# Shaping a nanobody against a UbiC transcription regulator-associated domain

The target is a UbiC transcription regulator-associated domain-containing protein from Paraburkholderia, possibly a single domain of it, and the binder is a nanobody (VHH).

Target sequence: MLCVRKTIWMDDAPIMHDTTYLSPDIGNEVVDEFGERFVVDALVRHSIHVTKTHLVIDAAPASAEVEEIFGIPNGYPMLRRLYRMVTSDPGITVYGVLQAPFDRLACTVDFP

Starting binder sequence: EVQLVESGGGLVQPGGSLRLSCVGSGRTYLIVSMGWYRQAPGQEPEFLARILKGDTLVYADSVKGRFTISRDLAKSTVYLQMDYLKPEDTAVYYCNAKLLGEPEDAWGQGTQVTVSS

Backbone model:
């Protein structure tokens, strides 16, 4: 299993940190694209489409790595989006955690 | 051509730490990404970590939380911080660089890490 860590920046400031887990069986060509685009976007370019997404939104104290990335105090509250994505390739499931300092980002959901 | 030189290996007690360095020289502007592999005697080479464009980090699950990859772009240098070392981490550690427009990667000659009591 591979662990992909990515910091997302806006206007030269870090806004989100994403940790993604997936099978190494996706191939080196796909992995190489993770430096240029989001994991899901790289999968789509290789004809692997997300078919189902499970989300959990929670809060947790920041880890030391995340504290350093965002320049925040020890244990600062983080908004987290935990995800599990089933894809069109039955051997490939994508798991991960997207997180941001609690006061810098919000999640919105629209219902009919 | 690109040359990679590893350093920082050695003998360490279990639970100890080491920091490996890999310095690139030559046509370093060709380097797309840099990473670390290891190989113990009689075993297949094992991918450990790679740092991609935009500081996207990729780790093998076996070393996540104990090993940390980082880089200094100005010096064409990649580092591997190894903490909580175990005897199972004993191996030759190799630096690798993927090169723009070239089919073959650049490899260092390796540095020995030995973890024993």
């Amino acid at each position: 299993m591979l662990c992909v860590r990515k910091t997302i920046w806006m206007d030269d400031a870090p806004i989100m940190h994403d940790t993604t887990y997936l099978s190494p069986d996706i191939g080196n060509e796909v992995v190489d694209e993770f430096g240029e685009r989001f994991v899901v976007d790289a999968l789509v370019r290789h004809s692997i489409h997300v078919t189902k997404t499970h989300l959990v939104i929670d809060a947790a104290p920041a880890s030391a790595e995340v504290e350093e990335i965002f320049g925040i105090p020890n244990g600062y509250p983080m908004l987290r989006r935990l995800y599990r994505m089933v894809t069109s390739d039955p051997g490939i499931t994508v798991y991960g955690v997207l997180q941001a300092p609690f006061d810098r980002l919000a999640c919105t959901v629209d219902f009919p | 051509e690109v040359q990679l030189v590893e350093s920082g290996g050695g003998l360490v007690q279990p639970g100890g730490s080491l920091r490996l360095s890999c310095v690139g020289s030559g046509r370093t502007y060709l380097i797309v990404s840099m990473g670390w592999y290891r190989q113990a005697p009689g075993q297949e080479p094992e991918f450990l970590a790679r740092i991609l464009k935009g500081d996207t980090l990729v780790y093998a699950d076996s070393v996540k939380g104990r090993f940390t990859i980082s880089r200094d772009l100005a010096k064409s240098t990649v580092y591997l911080q190894m903490d909580y070392l175990k005897p199972e981490d004993t191996a030759v550690y190799y630096c690798n660089a993927k090169l723009l427009g070239e089919p073959e990667d650049a490899w260092g000659q390796g540095t020995q890490v030995t973890v024993s009591s």

The site combines a strand near the target's N terminus (L2 to K6), the neighbouring M1 and Y21, and a helical region spanning N28 to E36. Residues are numbered sequentially along each chain, not by an antibody scheme. All structures and binding effects described here are computed, not measured.

In the starting model, the binder's CDR2 runs alongside the target strand, with L57 and Y59 making backbone hydrogen bonds to target R5 and C3. Framework D61 continues this pairing at target M1. Binder L52, K53 and T56 lie against target F34 or G35, and K98 in CDR3 forms a salt bridge with target D32.

Each mutant is built from, and compared with, the best design so far, called the working design. All changes are to the binder.

## 1. T56->S + Y59->N

The computed verdict on T56->S + Y59->N is strongly detrimental. Binder T56 packs on target F34 and hydrogen-bonds to its backbone and to K6, while binder Y59 pairs with target C3 and lies against R5. The mutant has no reliable binding pose. Serine lacks threonine's methyl group and asparagine lacks tyrosine's ring, so lost packing is a plausible cause at either position.

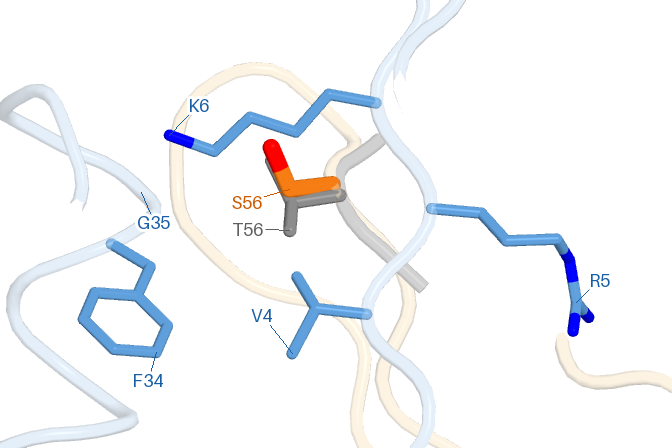
T56->S is shown near target K6, F34 and G35, with the old side chain gray, the new one orange and target residues blue. These views use one predicted model apiece and draw its polar contacts as dashes; the discussion ignores those that don't recur across predictions.

## 2. T56->I + K98->T

Carrying T56->I + K98->T, the binder is predicted to bind far worse than the working design. No dependable pose emerges. Isoleucine cannot make the hydrogen bonds of T56, and threonine, short and neutral, cannot replace the salt bridge from K98 to target D32. The two effects cannot be separated here.

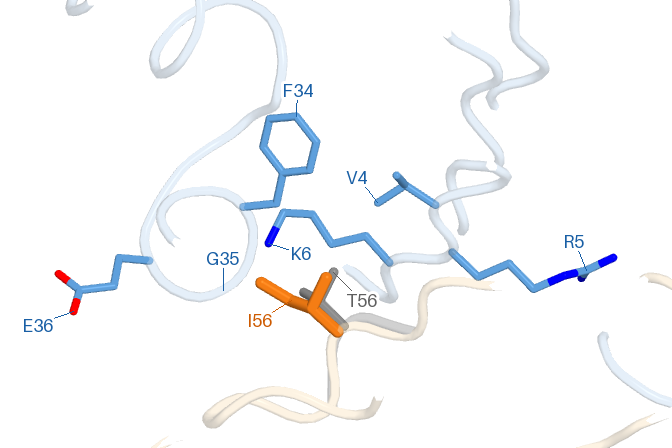
T56->I is laid onto the earlier design's pose, beside target K6, F34 and G35.

## 3. D55->R + T56->M

When D55->R + T56->M is introduced, the modelled complex is much weaker. Binder D55 only grazes target R5, and arginine there would bring like charges together. Methionine replaces the compact T56 with a long, flexible chain beside target K6 and F34. Either could explain why the binder finds no convincing placement.

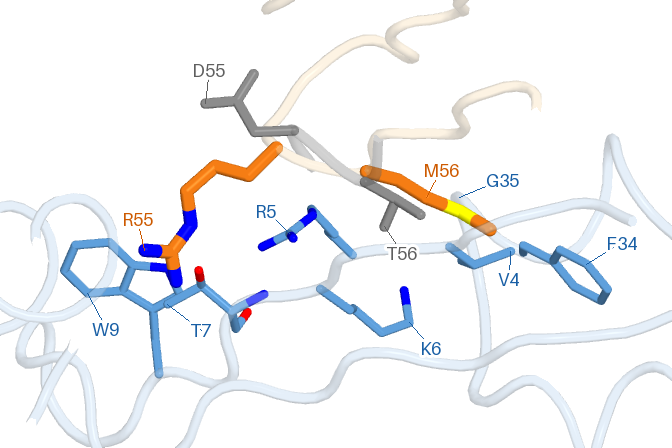
D55->R + T56->M is laid onto the earlier design's pose, near target R5, K6, W9 and F34.

## 4. L52->F + Y59->R

L52->F + Y59->R yields a binder expected to grip the target far less firmly. Its position on the target becomes uncertain. Phenylalanine adds bulk where binder L52 rests on target F34 and G35, and arginine puts a positive charge where Y59 lies against target R5. Crowding and repulsion are both possible.

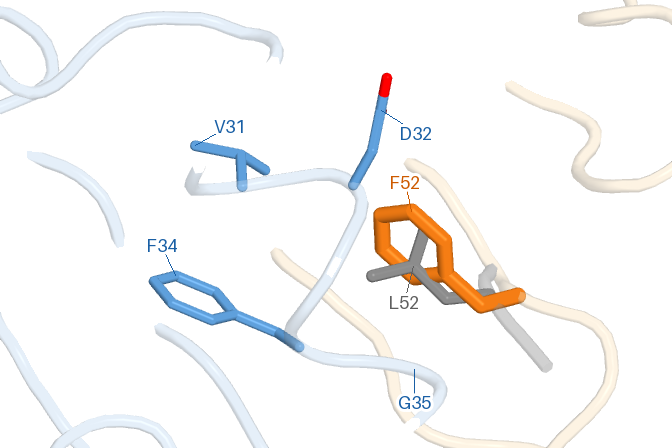
L52->F is laid onto the earlier design's pose, facing target V31, D32, F34 and G35.

## 5. K98->R

On the modelling, K98->R is a gain for binding. Arginine keeps the lysine's salt bridge and packing with target D32 and also reaches target N28. Around it, binder S33 gains a hydrogen bond to D32, and binder L52 now packs on that same aspartate. The broad guanidinium group probably suits this acidic patch better than lysine's single amino group. This mutant becomes the working design.

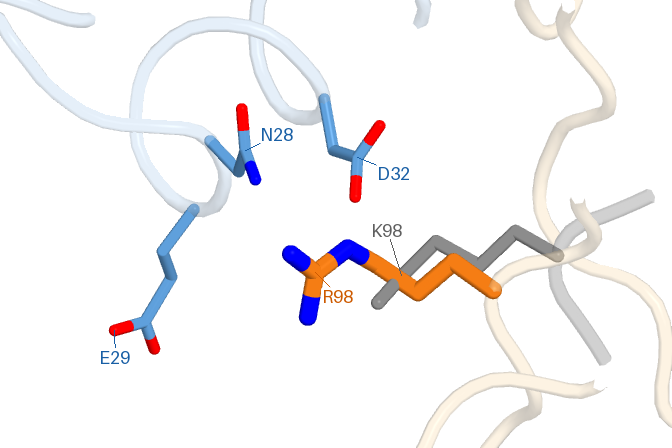
K98->R is shown with target N28, E29 and D32.

## 6. Y59->F + R98->P

Y59->F + R98->P is predicted to be severely detrimental. No trustworthy pose remains. Binder Y59 bonds to target C3 through its backbone, which phenylalanine could in principle do too. Proline, however, removes the side chain that engages target N28 and D32 and constrains the CDR3 backbone. It is the likelier cause, although neither change is tested alone.

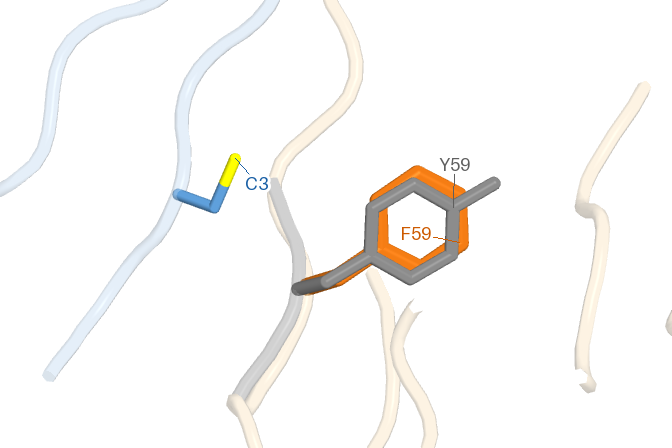
Y59->F is shown beside target C3.

## 7. L52->F + V58->I

With L52->F + V58->I, predicted binding is worse than that of the working design. Binder position 52 keeps target D32 and G35 but loses F34, and position 58 keeps target L2 and V4 but loses V31. The hydrogen bond from binder S33 to target D32 also disappears, as does the packing of binder K53 on target G35. Larger side chains make fewer contacts here, which suggests that they prevent the surfaces from seating closely.

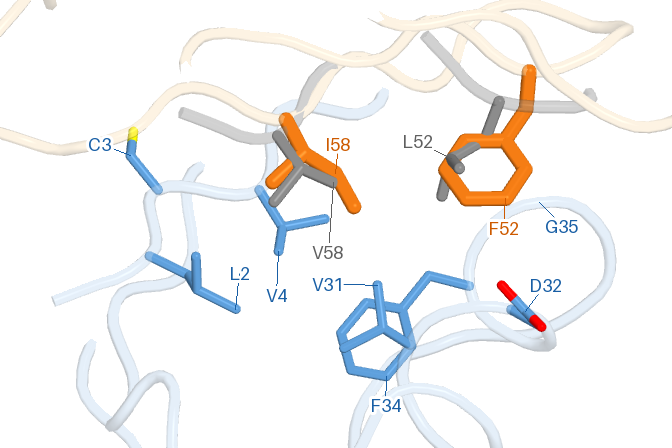
L52->F + V58->I is shown against target L2, V4, V31, D32, F34 and G35.

## 8. R50->S + L57->W

Introducing R50->S + L57->W gives a weaker complex in the model. Binder R50 lightly touches target D32, whereas serine makes no lasting contact, and binder S33 loses its hydrogen bond to D32. Tryptophan preserves the backbone bond from position 57 to target R5, and binder D55 gains hydrogen bonds to target W9 and the backbone of T7. These additions apparently do not offset the losses around D32.

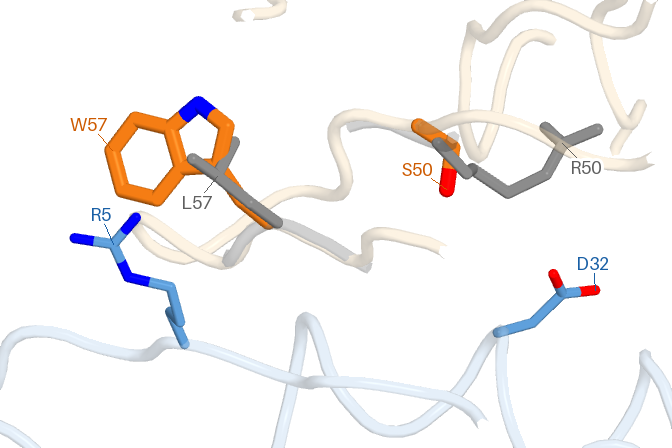
R50->S + L57->W is shown with target R5 and D32.

## 9. K53->R + T56->Q

K53->R + T56->Q produces a binder whose predicted grip is much looser. Binder K53 lies against target G35 and E36, and T56 against target K6 and F34, but the mutant settles into no reliable pose. Arginine conserves charge while changing shape, and glutamine is longer than threonine and unbranched at the beta carbon. Either may fit poorly against this end of the helix.

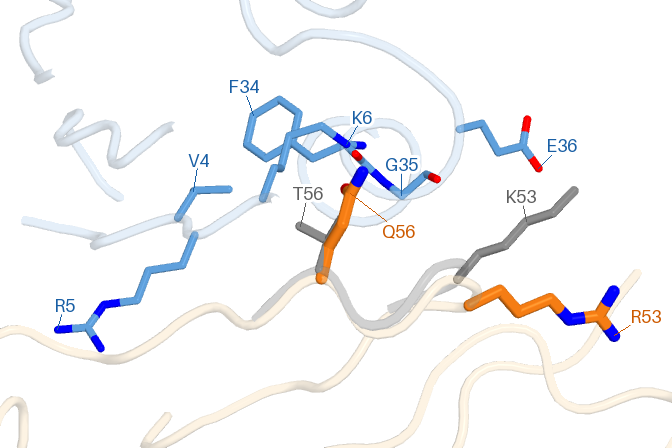
K53->R + T56->Q is laid onto the earlier design's pose, near target K6, F34, G35 and E36.

## 10. T56->V + D105->E

By computation, T56->V + D105->E is a gain for binding. Valine gives up threonine's hydrogen bond to target K6, keeps the packing on K6 and F34, and adds G35. Binder K53 gains a salt bridge with target E36. In CDR3, E105 just brushes target N28, where D105 had no steady contact.

Valine has nearly the shape of threonine, so a compact branched side chain may matter more at position 56 than a hydroxyl does. Credit belongs to the pair, however, and both changes enter the working design.

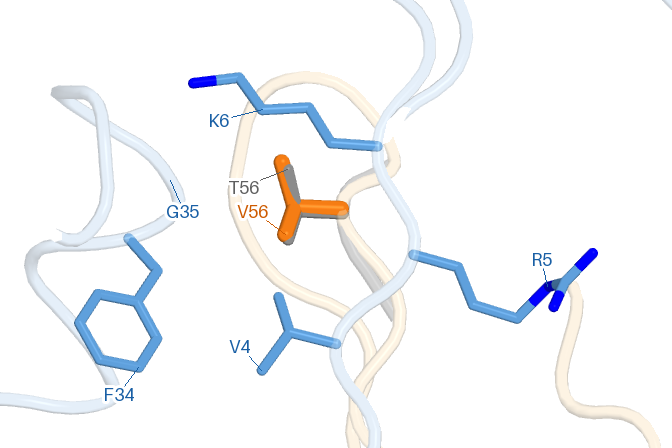
T56->V is shown among target V4, R5, K6, F34 and G35.

## 11. R50->Y

The prediction for R50->Y is detrimental. Tyrosine loses the marginal contact between binder R50 and target D32. So small a contact hardly explains the result, but a positive charge near the aspartate may help even without a direct salt bridge.

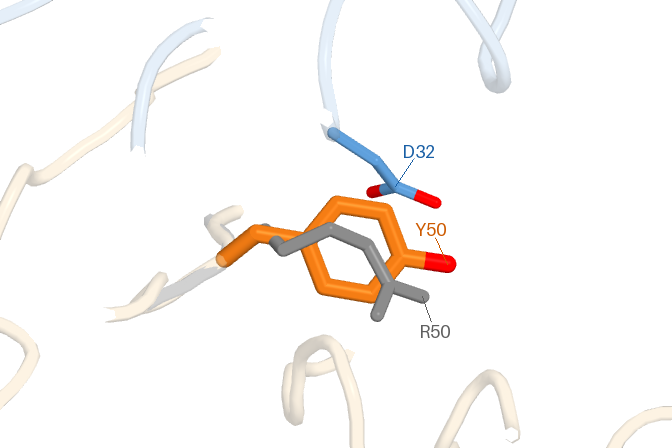
R50->Y is shown near target D32.

## 12. R50->I

Carrying R50->I, the binder is expected to bind worse than the working design. Isoleucine still grazes target D32, yet binder V32 loses its packing on that residue and binder S33 loses its hydrogen bond to it. Serine, tyrosine and isoleucine differ widely in shape but all lack charge, which supports an electrostatic role for R50.

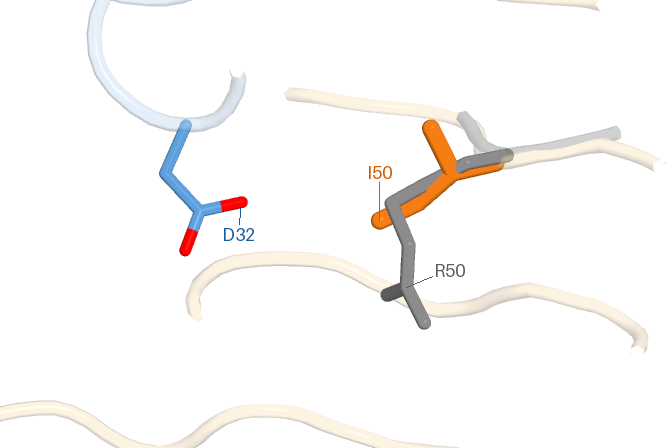
R50->I is shown near target D32.

## 13. R98->E

When R98->E is introduced, the predicted complex is far weaker. Binder R98 hydrogen-bonds to target N28 and forms the salt bridge with target D32, whereas the glutamate mutant has no credible pose. This single change puts a negative charge opposite an aspartate, presumably turning attraction into repulsion.

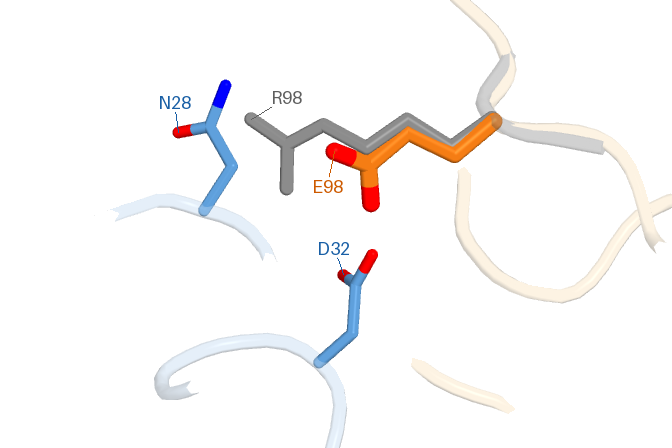
R98->E is laid onto the earlier design's pose, facing target N28 and D32.

## 14. K53->Y + V56->A

K53->Y + V56->A yields a binder modelled to hold the target far less firmly. It cannot be placed with confidence. Tyrosine cannot reproduce the salt bridge from K53 to target E36, and alanine offers much less surface than V56 to target K6, F34 and G35. Both losses may contribute.

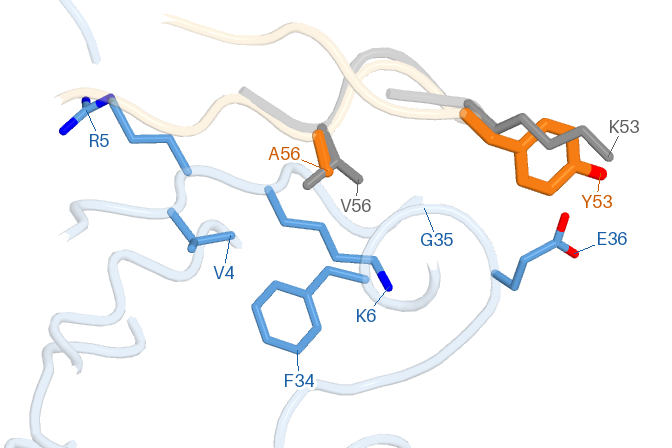
K53->Y + V56->A is laid onto the earlier design's pose, near target K6, F34, G35 and E36.

## 15. L30->N + L99->K

As modelled, L30->N + L99->K counts as a gain for binding. Neither position 30 in CDR1 nor position 99 in CDR3 steadily touches the target, before or after, so contacts do not explain the result. Replacing leucines with polar residues might influence the loops indirectly. Both changes are carried into the working design.

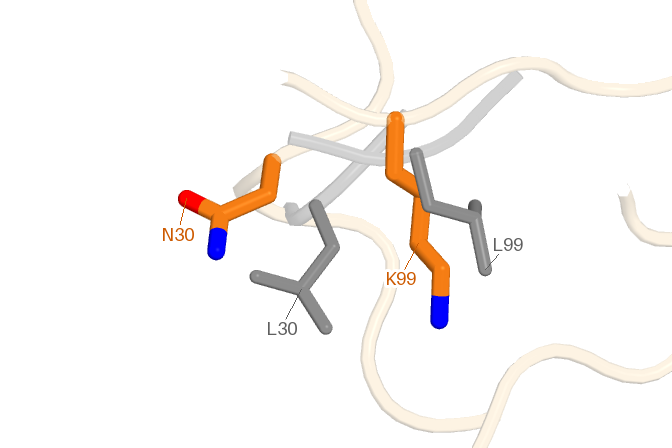
L30->N + L99->K is shown, with no target residue close enough to be drawn.

## 16. V32->K

The computed verdict on V32->K is inconsequential. Binder V32 in CDR1 packs on target D32, and lysine exchanges that packing for a salt bridge. With binder R98 already paired to the aspartate, another charge may add only as much as the lost packing takes away. The working design keeps valine.

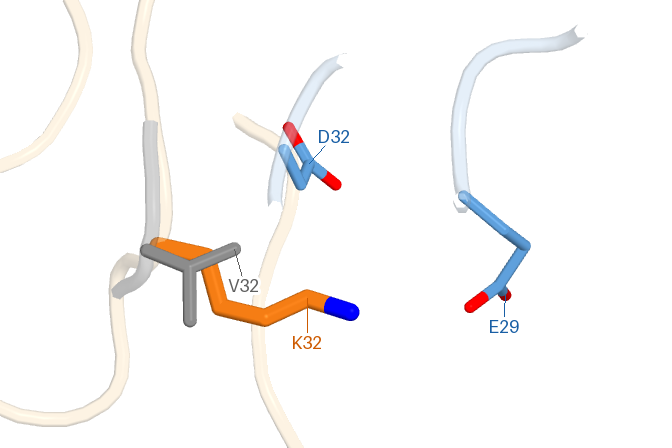
Binder V32->K is shown with target E29 and D32.

## 17. K53->R + R98->K

With K53->R + R98->K, the binder is predicted to bind far worse than the working design. Arginine at 53 loses the salt bridge to target E36 and only skims G35 and E36. Lysine at 98 retains the bridge to target D32 but loses N28, and binder V32 and S33 both lose their contacts with D32. Net charge is unchanged, so side-chain geometry is the likely cause. The effects at 98 largely reverse those of mutant 5, while the share due to position 53 is not isolated.

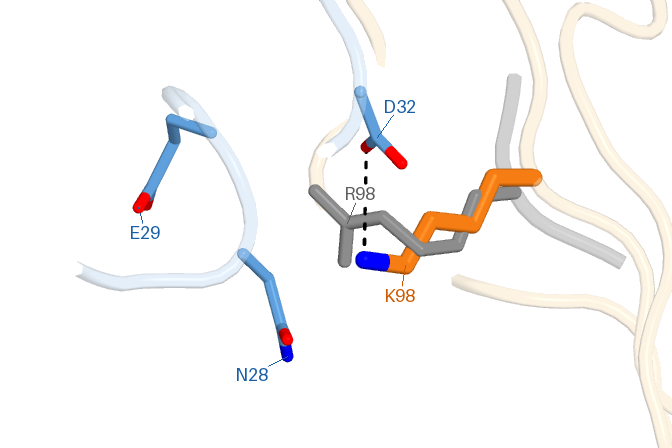
R98->K is shown with target N28, E29 and D32.

## The final design

The best design is mutant 15, which differs from the start by L30->N + T56->V + K98->R + L99->K + D105->E. It is predicted to bind far better than the starting nanobody, and its interface is modelled with confidence.

Final binder sequence: EVQLVESGGGLVQPGGSLRLSCVGSGRTYNIVSMGWYRQAPGQEPEFLARILKGDVLVYADSVKGRFTISRDLAKSTVYLQMDYLKPEDTAVYYCNARKLGEPEEAWGQGTQVTVSS

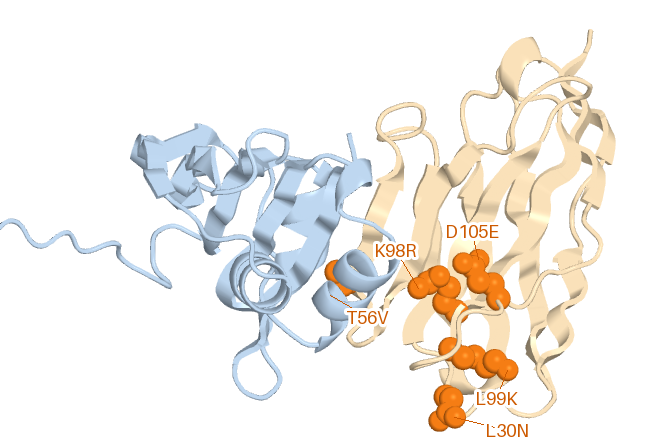
The whole final complex is shown with the target pale blue, the binder pale orange and the side chains that differ from the start as orange spheres.

## What this target wants from a binder

The predictions favor positive charge facing the target's acidic helical region. Target D32 is the focus, served by arginine at binder position 98 and supported by binder V32, S33 and L52. Arginine is also preferred at 50, despite its slight contact, and lysine at 53 pairs with target E36.

Beside target F34 and G35, the models favor modest nonpolar side chains, namely leucine at binder 52 and valine at 56, although that evidence comes from paired changes. Along the target strand, the favored design keeps backbone pairing through binder L57, Y59 and D61. Binder F47 and V58 cover target L2, with V58 also reaching V4 and V31, and binder K64 hydrogen-bonds to target Y21.

The clearest predicted liabilities are a negative charge at binder 98 and a neutral residue at 50. Paired changes also argue against extra bulk at 52 and 58, replacing K53 or Y59, and side chains at 56 that are larger or smaller than valine and threonine.